The target is a Roadblock/LAMTOR2 domain-containing protein from Flavobacterium.

Target sequence: MDLNQLEKTGLEAALVFDKNGDVVDSLNIENSINIAAMSNVIFTMCKEMLEDMKFNDLKQIVLKTDSGLLVGNKLSDDLFLITTTNDISKLGLLLKVIDNLVLKL

Starting binder sequence: DNENVKILKKILKILKKLDKSDDPENKKIFIEILKILKKMKEENTKSGETLAKNSTDEIFQIAITFLIFAVKRRIKKLQ

In silico complex, binder last:
Amino acid sequence: MDLNQLEKTGLEAALVFDKNGDVVDSLNIENSINIAAMSNVIFTMCKEMLEDMKFNDLKQIVLKTDSGLLVGNKLSDDLFLITTTNDISKLGLLLKVIDNLVLKL
Amino acid sequence: DNENVKILKKILKILKKLDKSDDPENKKIFIEILKILKKMKEENTKSGETLAKNSTDEIFQIAITFLIFAVKRRIKKLQ
């Protein structure tokens, strides 16, 4: 995915960060620097826990809260995508948009 | 808020650096990290004076919780 093309993806709110937790590109996400850093922590610790349980490489996380959804996707060893919505009923739609985006590489 | 995120980033770097070390002296480091994380979690949970949750606070609590869990597992593996 091109780092400067998030606005053309059809996503309403999205963030790309690298393996160090640094923001690469952002669309409509407040506090993107903090969210990238915290999301990097979550991905890294979940990956460590899953490896201890002998599961394969972590590809996706879904965080469902009363306030909304955060879906994280590993795009490559170096790039991660965060997408969000305030409407928790849109999980299926959000996942379909993400799948289409990832297929286009 | 930004200062807490900086602390979490530093802790993550330390944990990544020590990931493949089996030095039993690392246990002291992990115990100190655990104390820091528990204090941060407690302080941020009890600052409900704002009365409203926001998504940044929710993500922060999740990140701290995973870090605490990971550090506890590392301490247990060194016993």
């Amino acid at each position: 995915m091109d780092l400067n093309q998030l606005e053309k993806t059809g996503l309403e709110a999205a963030l790309v960060f690298d393996k160090n937790g640094d923001v690469v590109d952002s669309l409509n996400i407040e506090n993107s620097i903090n969210i990238a850093a915290m999301s990097n922590v979550i991905f890294t610790m979940c990956k460590e826990m899953l490896e201890d349980m002998k599961f394969n490489d972590l590809k996706q996380i879904v965080l469902k809260t009363d306030s909304g959804l955060l879906v994280g996707n590993k795009l490559s060893d170096d790039l991660f995508l965060i997408t969000t919505t305030n409407d928790i009923s849109k999980l299926g739609l959000l996942l379909k948009v993400i799948d289409n985006l990832v297929l286009k590489l | 808020d930004n200062e807490n995120v900086k602390i979490l980033k530093k802790i993550l770097k330390i944990l990544k650096k020590l990931d493949k070390s089996d030095d039993p002296e690392n246990k002291k480091i992990f115990i100190e990290i655990l104390k820091i994380l528990k204090k941060m979690k407690e302080e941020n949970t009890k600052s409900g004076e704002t009365l409203a949750k926001n998504s940044t606070d929710e993500i922060f609590q999740i990140a701290i919780t995973f870090l605490i869990f990971a550090v506890k597992r590392r301490i247990k593996k060194l016993q």

Every structure and outcome here is a computed prediction, and none is a laboratory measurement.

Good or bad for predicted binding: V5→L/E58→D in the binder? Very bad, so the starting design remains the current lead. V5, in the binder's first helix, rests against target N34, while E58, in its third, hydrogen-bonds to target T65 and S67. Aspartate may be too short to reach them, but the variant has no reliable pose in which to check.

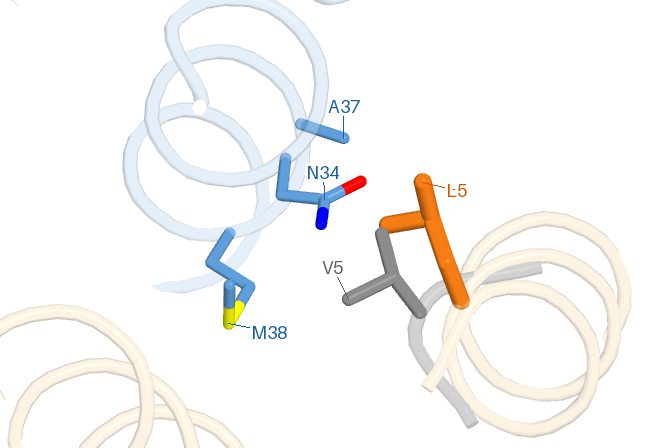
V5→L near target N34, A37 and M38, with the old side chain gray, the new one orange and target residues blue. In every panel, a dashed line is a polar contact in that particular model; the description keeps to bonds found in a majority of the models.

If we make A63→E/K77→S, do we lose predicted affinity? Yes, it falls sharply, and the binder's placement becomes uncertain. A63, in the third helix, nestles among M38, V41 and I42 of a target helix, where burying a charge is probably costly. Serine also cannot replace K77's salt bridge to target D52.

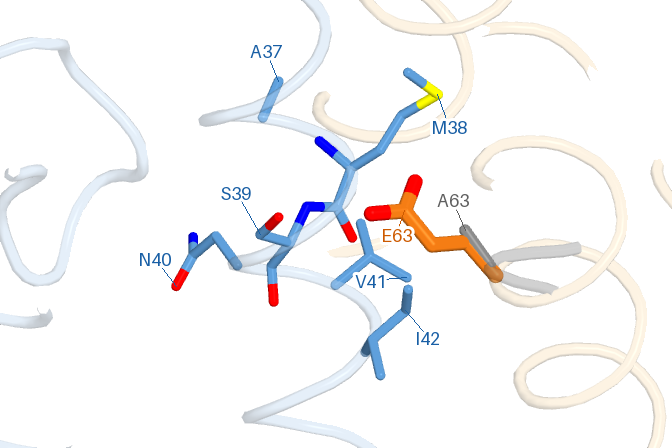
A63→E, overlaid on the earlier design's pose, near target M38, V41 and I42.

Does L12→V/A63→V leave modelled binding better or worse than in the current lead? Far worse, with no dependable pose. L12, in the first helix, lies against target N40, V41 and T44. Both edits stay hydrophobic, so shape is the likely problem: valine may be too short at 12, too wide at 63, or both.

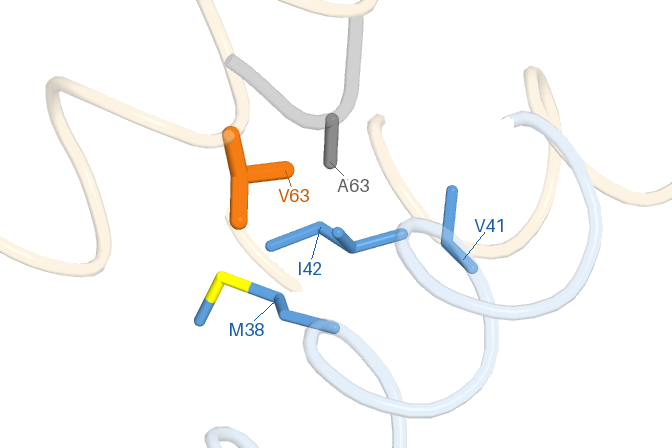
A63→V beside target M38, V41 and I42.

Is predicted binding better after V5→I/R74→M, or not? It is much worse, and no clear binding arrangement emerges. Isoleucine only modestly enlarges the side chain facing target N34, whereas methionine removes the charge that pairs third-helix R74 with target E48. That loss is a plausible cause, though the edits are not tested apart.

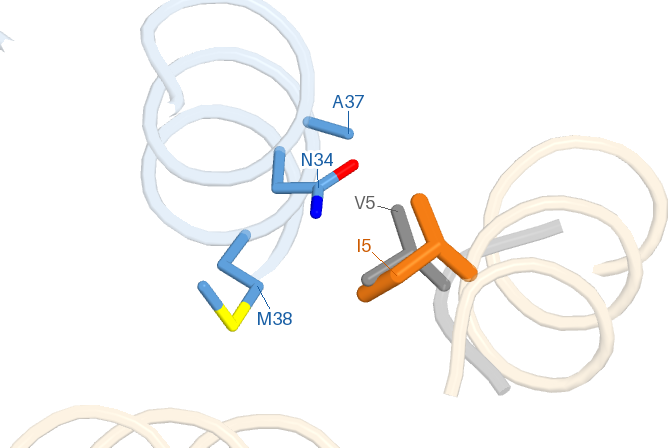
V5→I beside target N34, A37 and M38.

Does K10→E/E58→A compromise expected binding relative to the current lead? Yes, severely, leaving the pose unresolved. K10, in the first helix, has no lasting contact with the target. Suspicion therefore falls on alanine's inability to hydrogen-bond to target T65 and S67, although the charge reversal at 10 could matter indirectly.

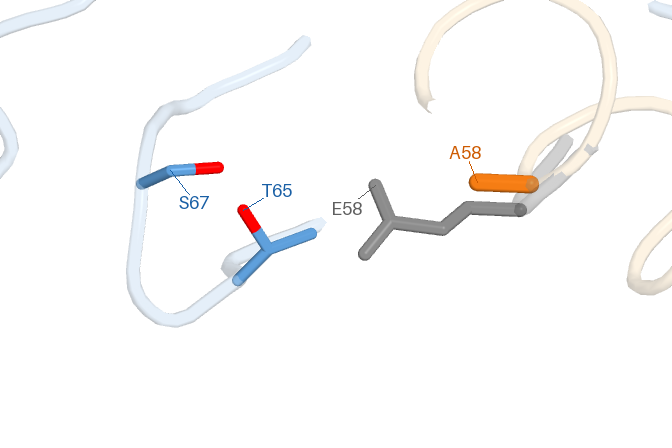
E58→A beside target T65 and S67.

Is the L12→I/I59→V variant predicted to bind more strongly? No, it appears to bind far more weakly and cannot be placed with confidence. Isoleucine moves the branch of the side chain facing target N40, V41 and T44, and valine shortens third-helix I59, which meets target M38 and L70. Even these conservative edits may spoil a close fit.

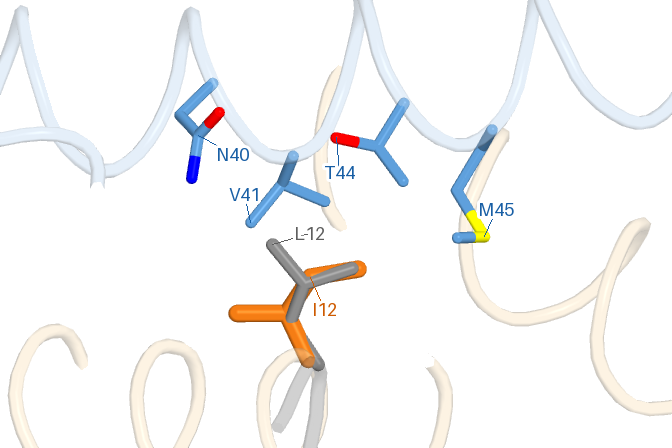
L12→I beside target N40, V41, T44 and M45.

Is L8→Y/R74→P good or bad for modelled binding? Very bad, and the complex has no trustworthy pose. L8, in the first helix, only grazes target V41, and a tyrosine ring may not fit there. Proline gives up R74's salt bridge to target E48 and also tends to break helices.

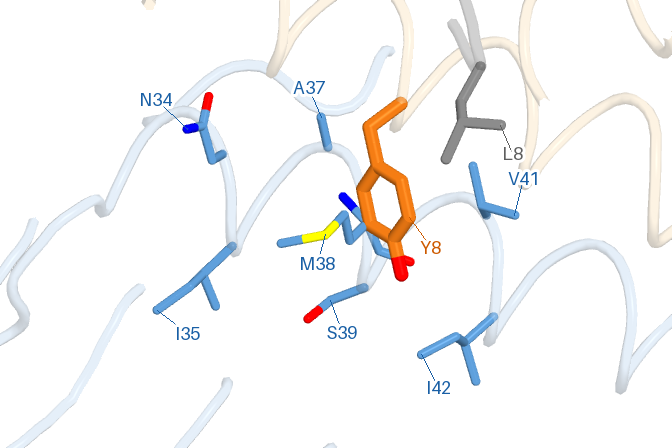
L8→Y, overlaid on the earlier design's pose, near target A37, M38 and V41.

If we make S55→L/F69→W, does predicted affinity drop? No, it rises greatly, and this variant becomes the current lead. Both positions are in the third helix. S55 has no consistent partner, but leucine reaches target strand residues T65, G68, L69 and T84. Tryptophan keeps F69's contact with target M49 and adds E48. Binder I59 also gains target L63, while K77 loses its bridge to target D52. The broader packing probably explains the gain, though neither edit can be credited alone.

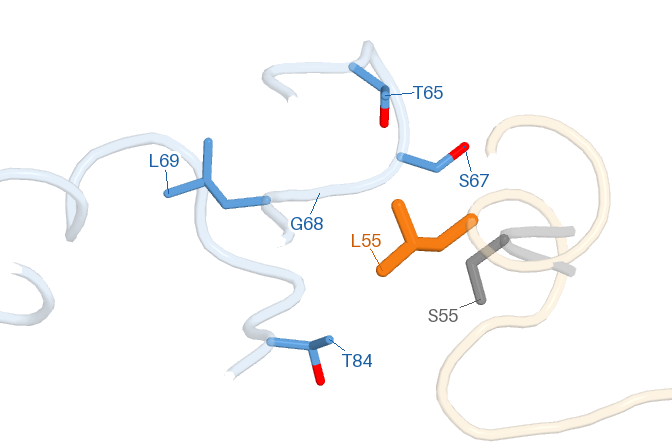
S55→L beside target T65, G68, L69 and T84.

Does L55→W/E58→Q leave predicted binding better or worse than in the current lead? Far worse. Tryptophan keeps target T84, picks up L70 and hydrogen-bonds to N86, but abandons T65, G68 and L69. Glutamine still touches target T65 yet loses the hydrogen bonds to it and S67. The new contacts apparently cannot make up for those lost.

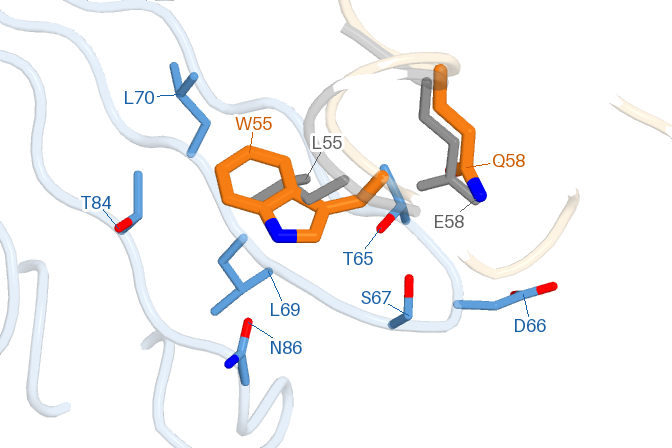
L55→W/E58→Q near target T65, S67, L70, T84 and N86.

Is modelled binding better after F66→L/W69→I, or not? Better, yes, and both edits pass into the current lead. In the third helix, leucine keeps F66's contacts with target I42 and M45 but drops C46 and M49. Isoleucine gives up W69's hold on target E48 and M49. Binder K77 regains its bridge to target D52, which may help, but the thinner packing does not explain the improvement.

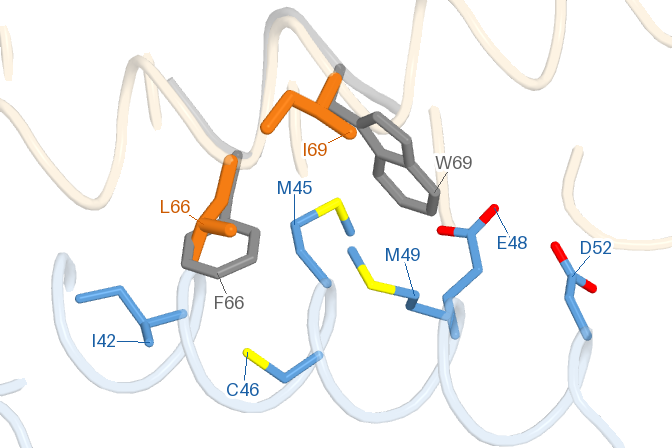
F66→L/W69→I near target I42, M45, C46, E48 and M49.

Does E58→S/I62→G compromise predicted binding relative to the current lead? Yes, badly, and no convincing pose remains. E58 here hydrogen-bonds to target T65 and S67 and to the loop backbone at D66 and S67, a network serine is probably too short to keep. Glycine removes the I62 side chain that covers target I42 and may loosen the third helix.

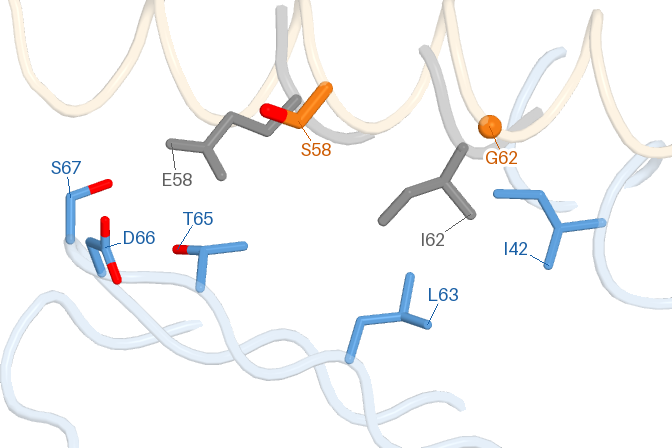
E58→S/I62→G near target I42, T65, D66 and S67.

Is the L66→I/K77→L variant expected to bind more strongly? No, it appears comparable, and the current lead stays. Isoleucine meets target I42 and M45 just as leucine does. L77 has no persistent contact, so the bridge from 77 to target D52 seems dispensable in this design.

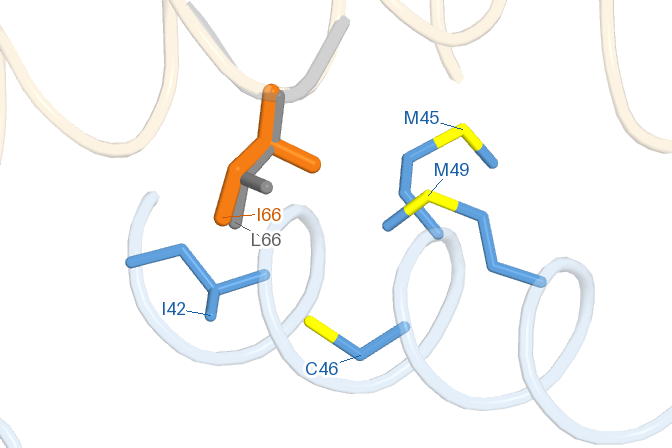
L66→I beside target I42, M45, C46 and M49.

Good or bad for predicted binding: V5→Y/A70→E? Neither, so these edits are not kept. Tyrosine retains target N34 and adds I33. Glutamate, in the third helix, still touches target M45 but brings a negative charge close to E48, and binder K77's bridge to target D52 disappears. A gain and a penalty may cancel, or both edits may matter little.

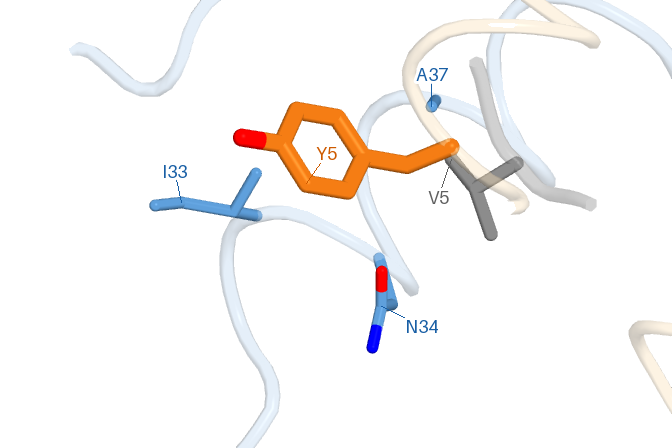
V5→Y beside target I33, N34 and A37.

If we make T56→H/A70→G, do we lose modelled affinity? No, we gain it, and this becomes the current lead. T56, in the third helix, only brushes target N31, I35 and M38. Histidine, offering both a flat ring and polar nitrogens, sits against target N31 and M38 and hydrogen-bonds to N34. Glycine nearly gives up A70's contact with target M45. Elsewhere, binder V5 reaches target M38 and R73 pairs with target E48, while K16 leaves target T44. Histidine looks the likelier contributor, but it is not tested alone.

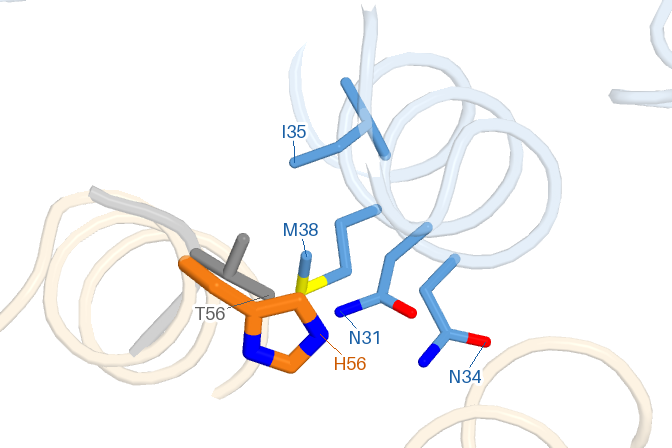
T56→H beside target N31, N34, I35 and M38.

Does A63→R/L66→M leave expected binding better or worse than in the current lead? Much worse, with the binder's position left in doubt. Methionine is a mild substitute for the leucine facing target I42 and M45. Arginine seems the harsher edit, putting a long, charged side chain where alanine fits against target M38, V41 and I42.

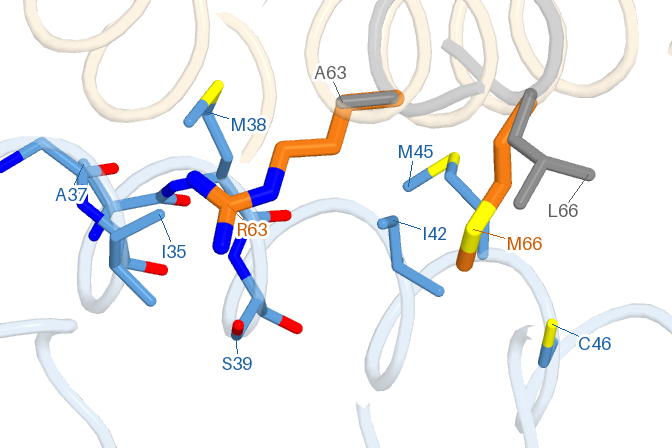
A63→R/L66→M, overlaid on the earlier design's pose, near target M38, I42 and M45.

Is predicted binding better after N2→H/L12→R, or not? It is worse. Near the start of the first helix, histidine preserves N2's hydrogen bond to target N34 and adds packing there. Arginine keeps target V41 and hydrogen-bonds to N40, but loses leucine's packing against N40 and T44. A polar bond seems a poor trade for that nonpolar fit.

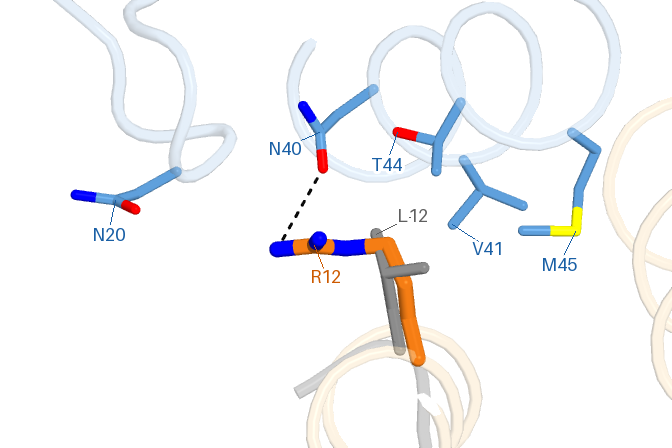
L12→R beside target N40, V41, T44 and M45.

Does K9→H/L66→W compromise modelled binding relative to the current lead? No, it roughly matches it, and the lead is unchanged. In the first helix, histidine keeps target A37 and trades K9's salt bridge with D22 for contact with G21 and a hydrogen bond to N40. Tryptophan keeps target M45, exchanging I42 for C46 and M49. Binder I62 gains target L63, and R73 gains target M49 but loses its E48 bridge. These exchanges appear to balance.

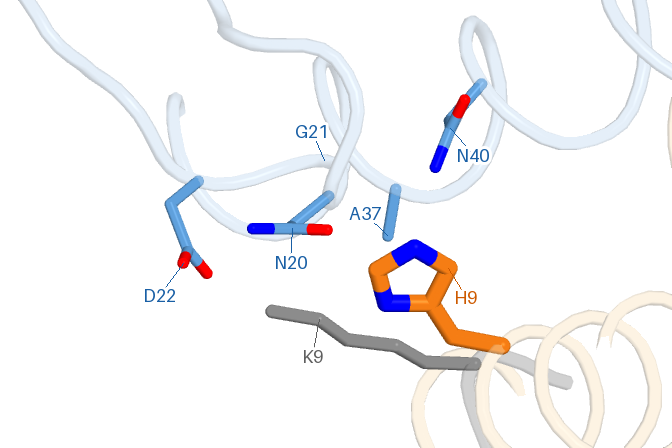
K9→H beside target G21, D22, A37 and N40.

Is the L12→E/A63→K variant predicted to bind more strongly? No, it appears far weaker and yields no credible pose. Both edits introduce charge beside target V41, replacing leucine's packing along N40 and T44 and alanine's fit against M38 and I42. Stripping water from those charges is likely to be expensive.

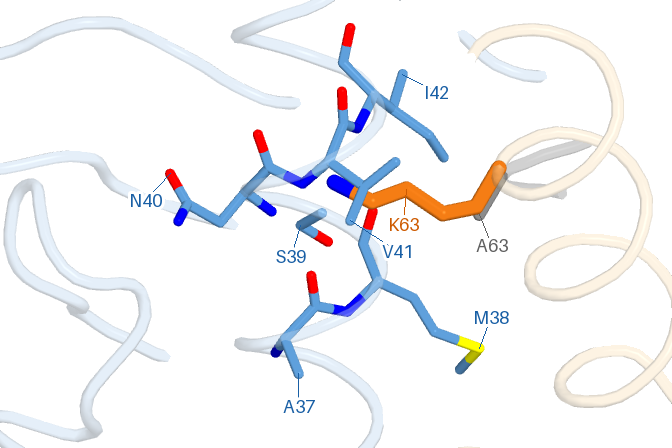
A63→K, overlaid on the earlier design's pose, near target M38, V41 and I42.

Is L8→A/I59→F good or bad for expected binding? Bad. Alanine, like L8, only skims target V41. Phenylalanine keeps target L63 and L70 but loses I59's contact with M38. Binder L15, K16 and L66 gain target M45, T44 and C46 respectively, while R73 loses its bridge to target E48. The ring may shift the binder into a poorer fit, though the smaller residue at 8 could contribute.

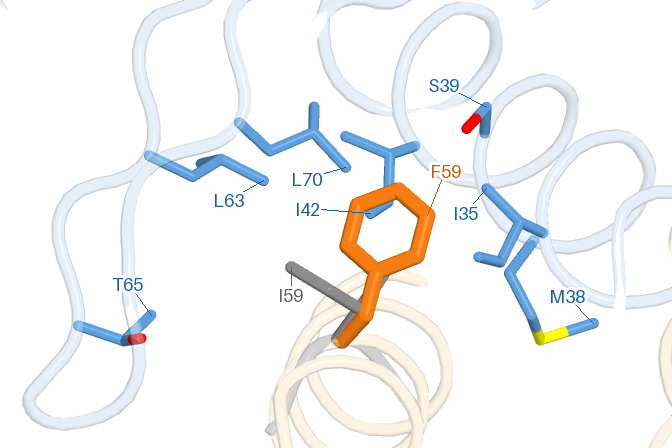
I59→F beside target M38, I42, L63 and L70.

The best design overall comes from the T56→H/A70→G step and differs from the start by S55→L/T56→H/F66→L/F69→I/A70→G. It is predicted to bind far better than the starting design, with a confidently modelled interface.

Final binder sequence: DNENVKILKKILKILKKLDKSDDPENKKIFIEILKILKKMKEENTKSGETLAKNLHDEIFQIAITLLIIGVKRRIKKLQ

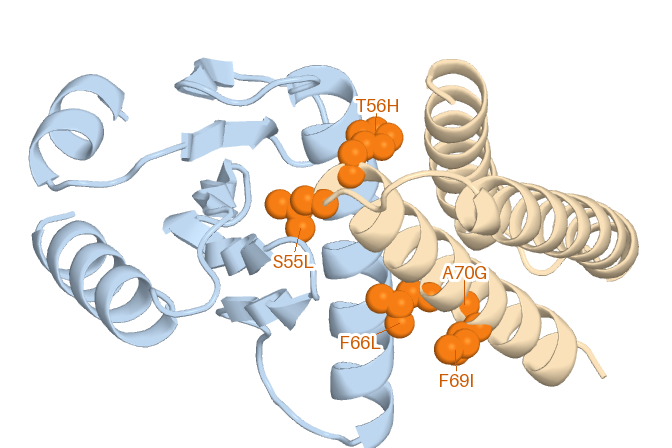
The final complex, with the target pale blue, the binder pale orange and side chains that differ from the start as orange spheres.

The predictions favor a binder whose first and third helices cover the target's helical patch of M38, V41, I42 and M45. Since every step pairs two edits, preferences at single positions are inferences. The core appears to want leucine at binder position 12, isoleucine at 59 and a small alanine at 63, supported by hydrophobic F60, I62 and L67. Position 66 accepts hydrophobic side chains of several sizes, and 69 needs no aromatic ring.

Around that core, the predictions favor leucine at 55 against the target's strands, histidine at 56 beside target N31 and N34, and glutamate at 58 to hydrogen-bond with the target's T65 to S67 segment. Binder arginines at 73 and 74 complement target E48 and D52, whereas the salt bridges from binder K9 and K77 look replaceable or optional.

The edits to avoid are charge or extra bulk at 63, charge or altered shape at 12, a smaller or aromatic residue at 59, and removal of E58 or R74. Every variant carrying one of these is predicted to bind worse than the design it comes from.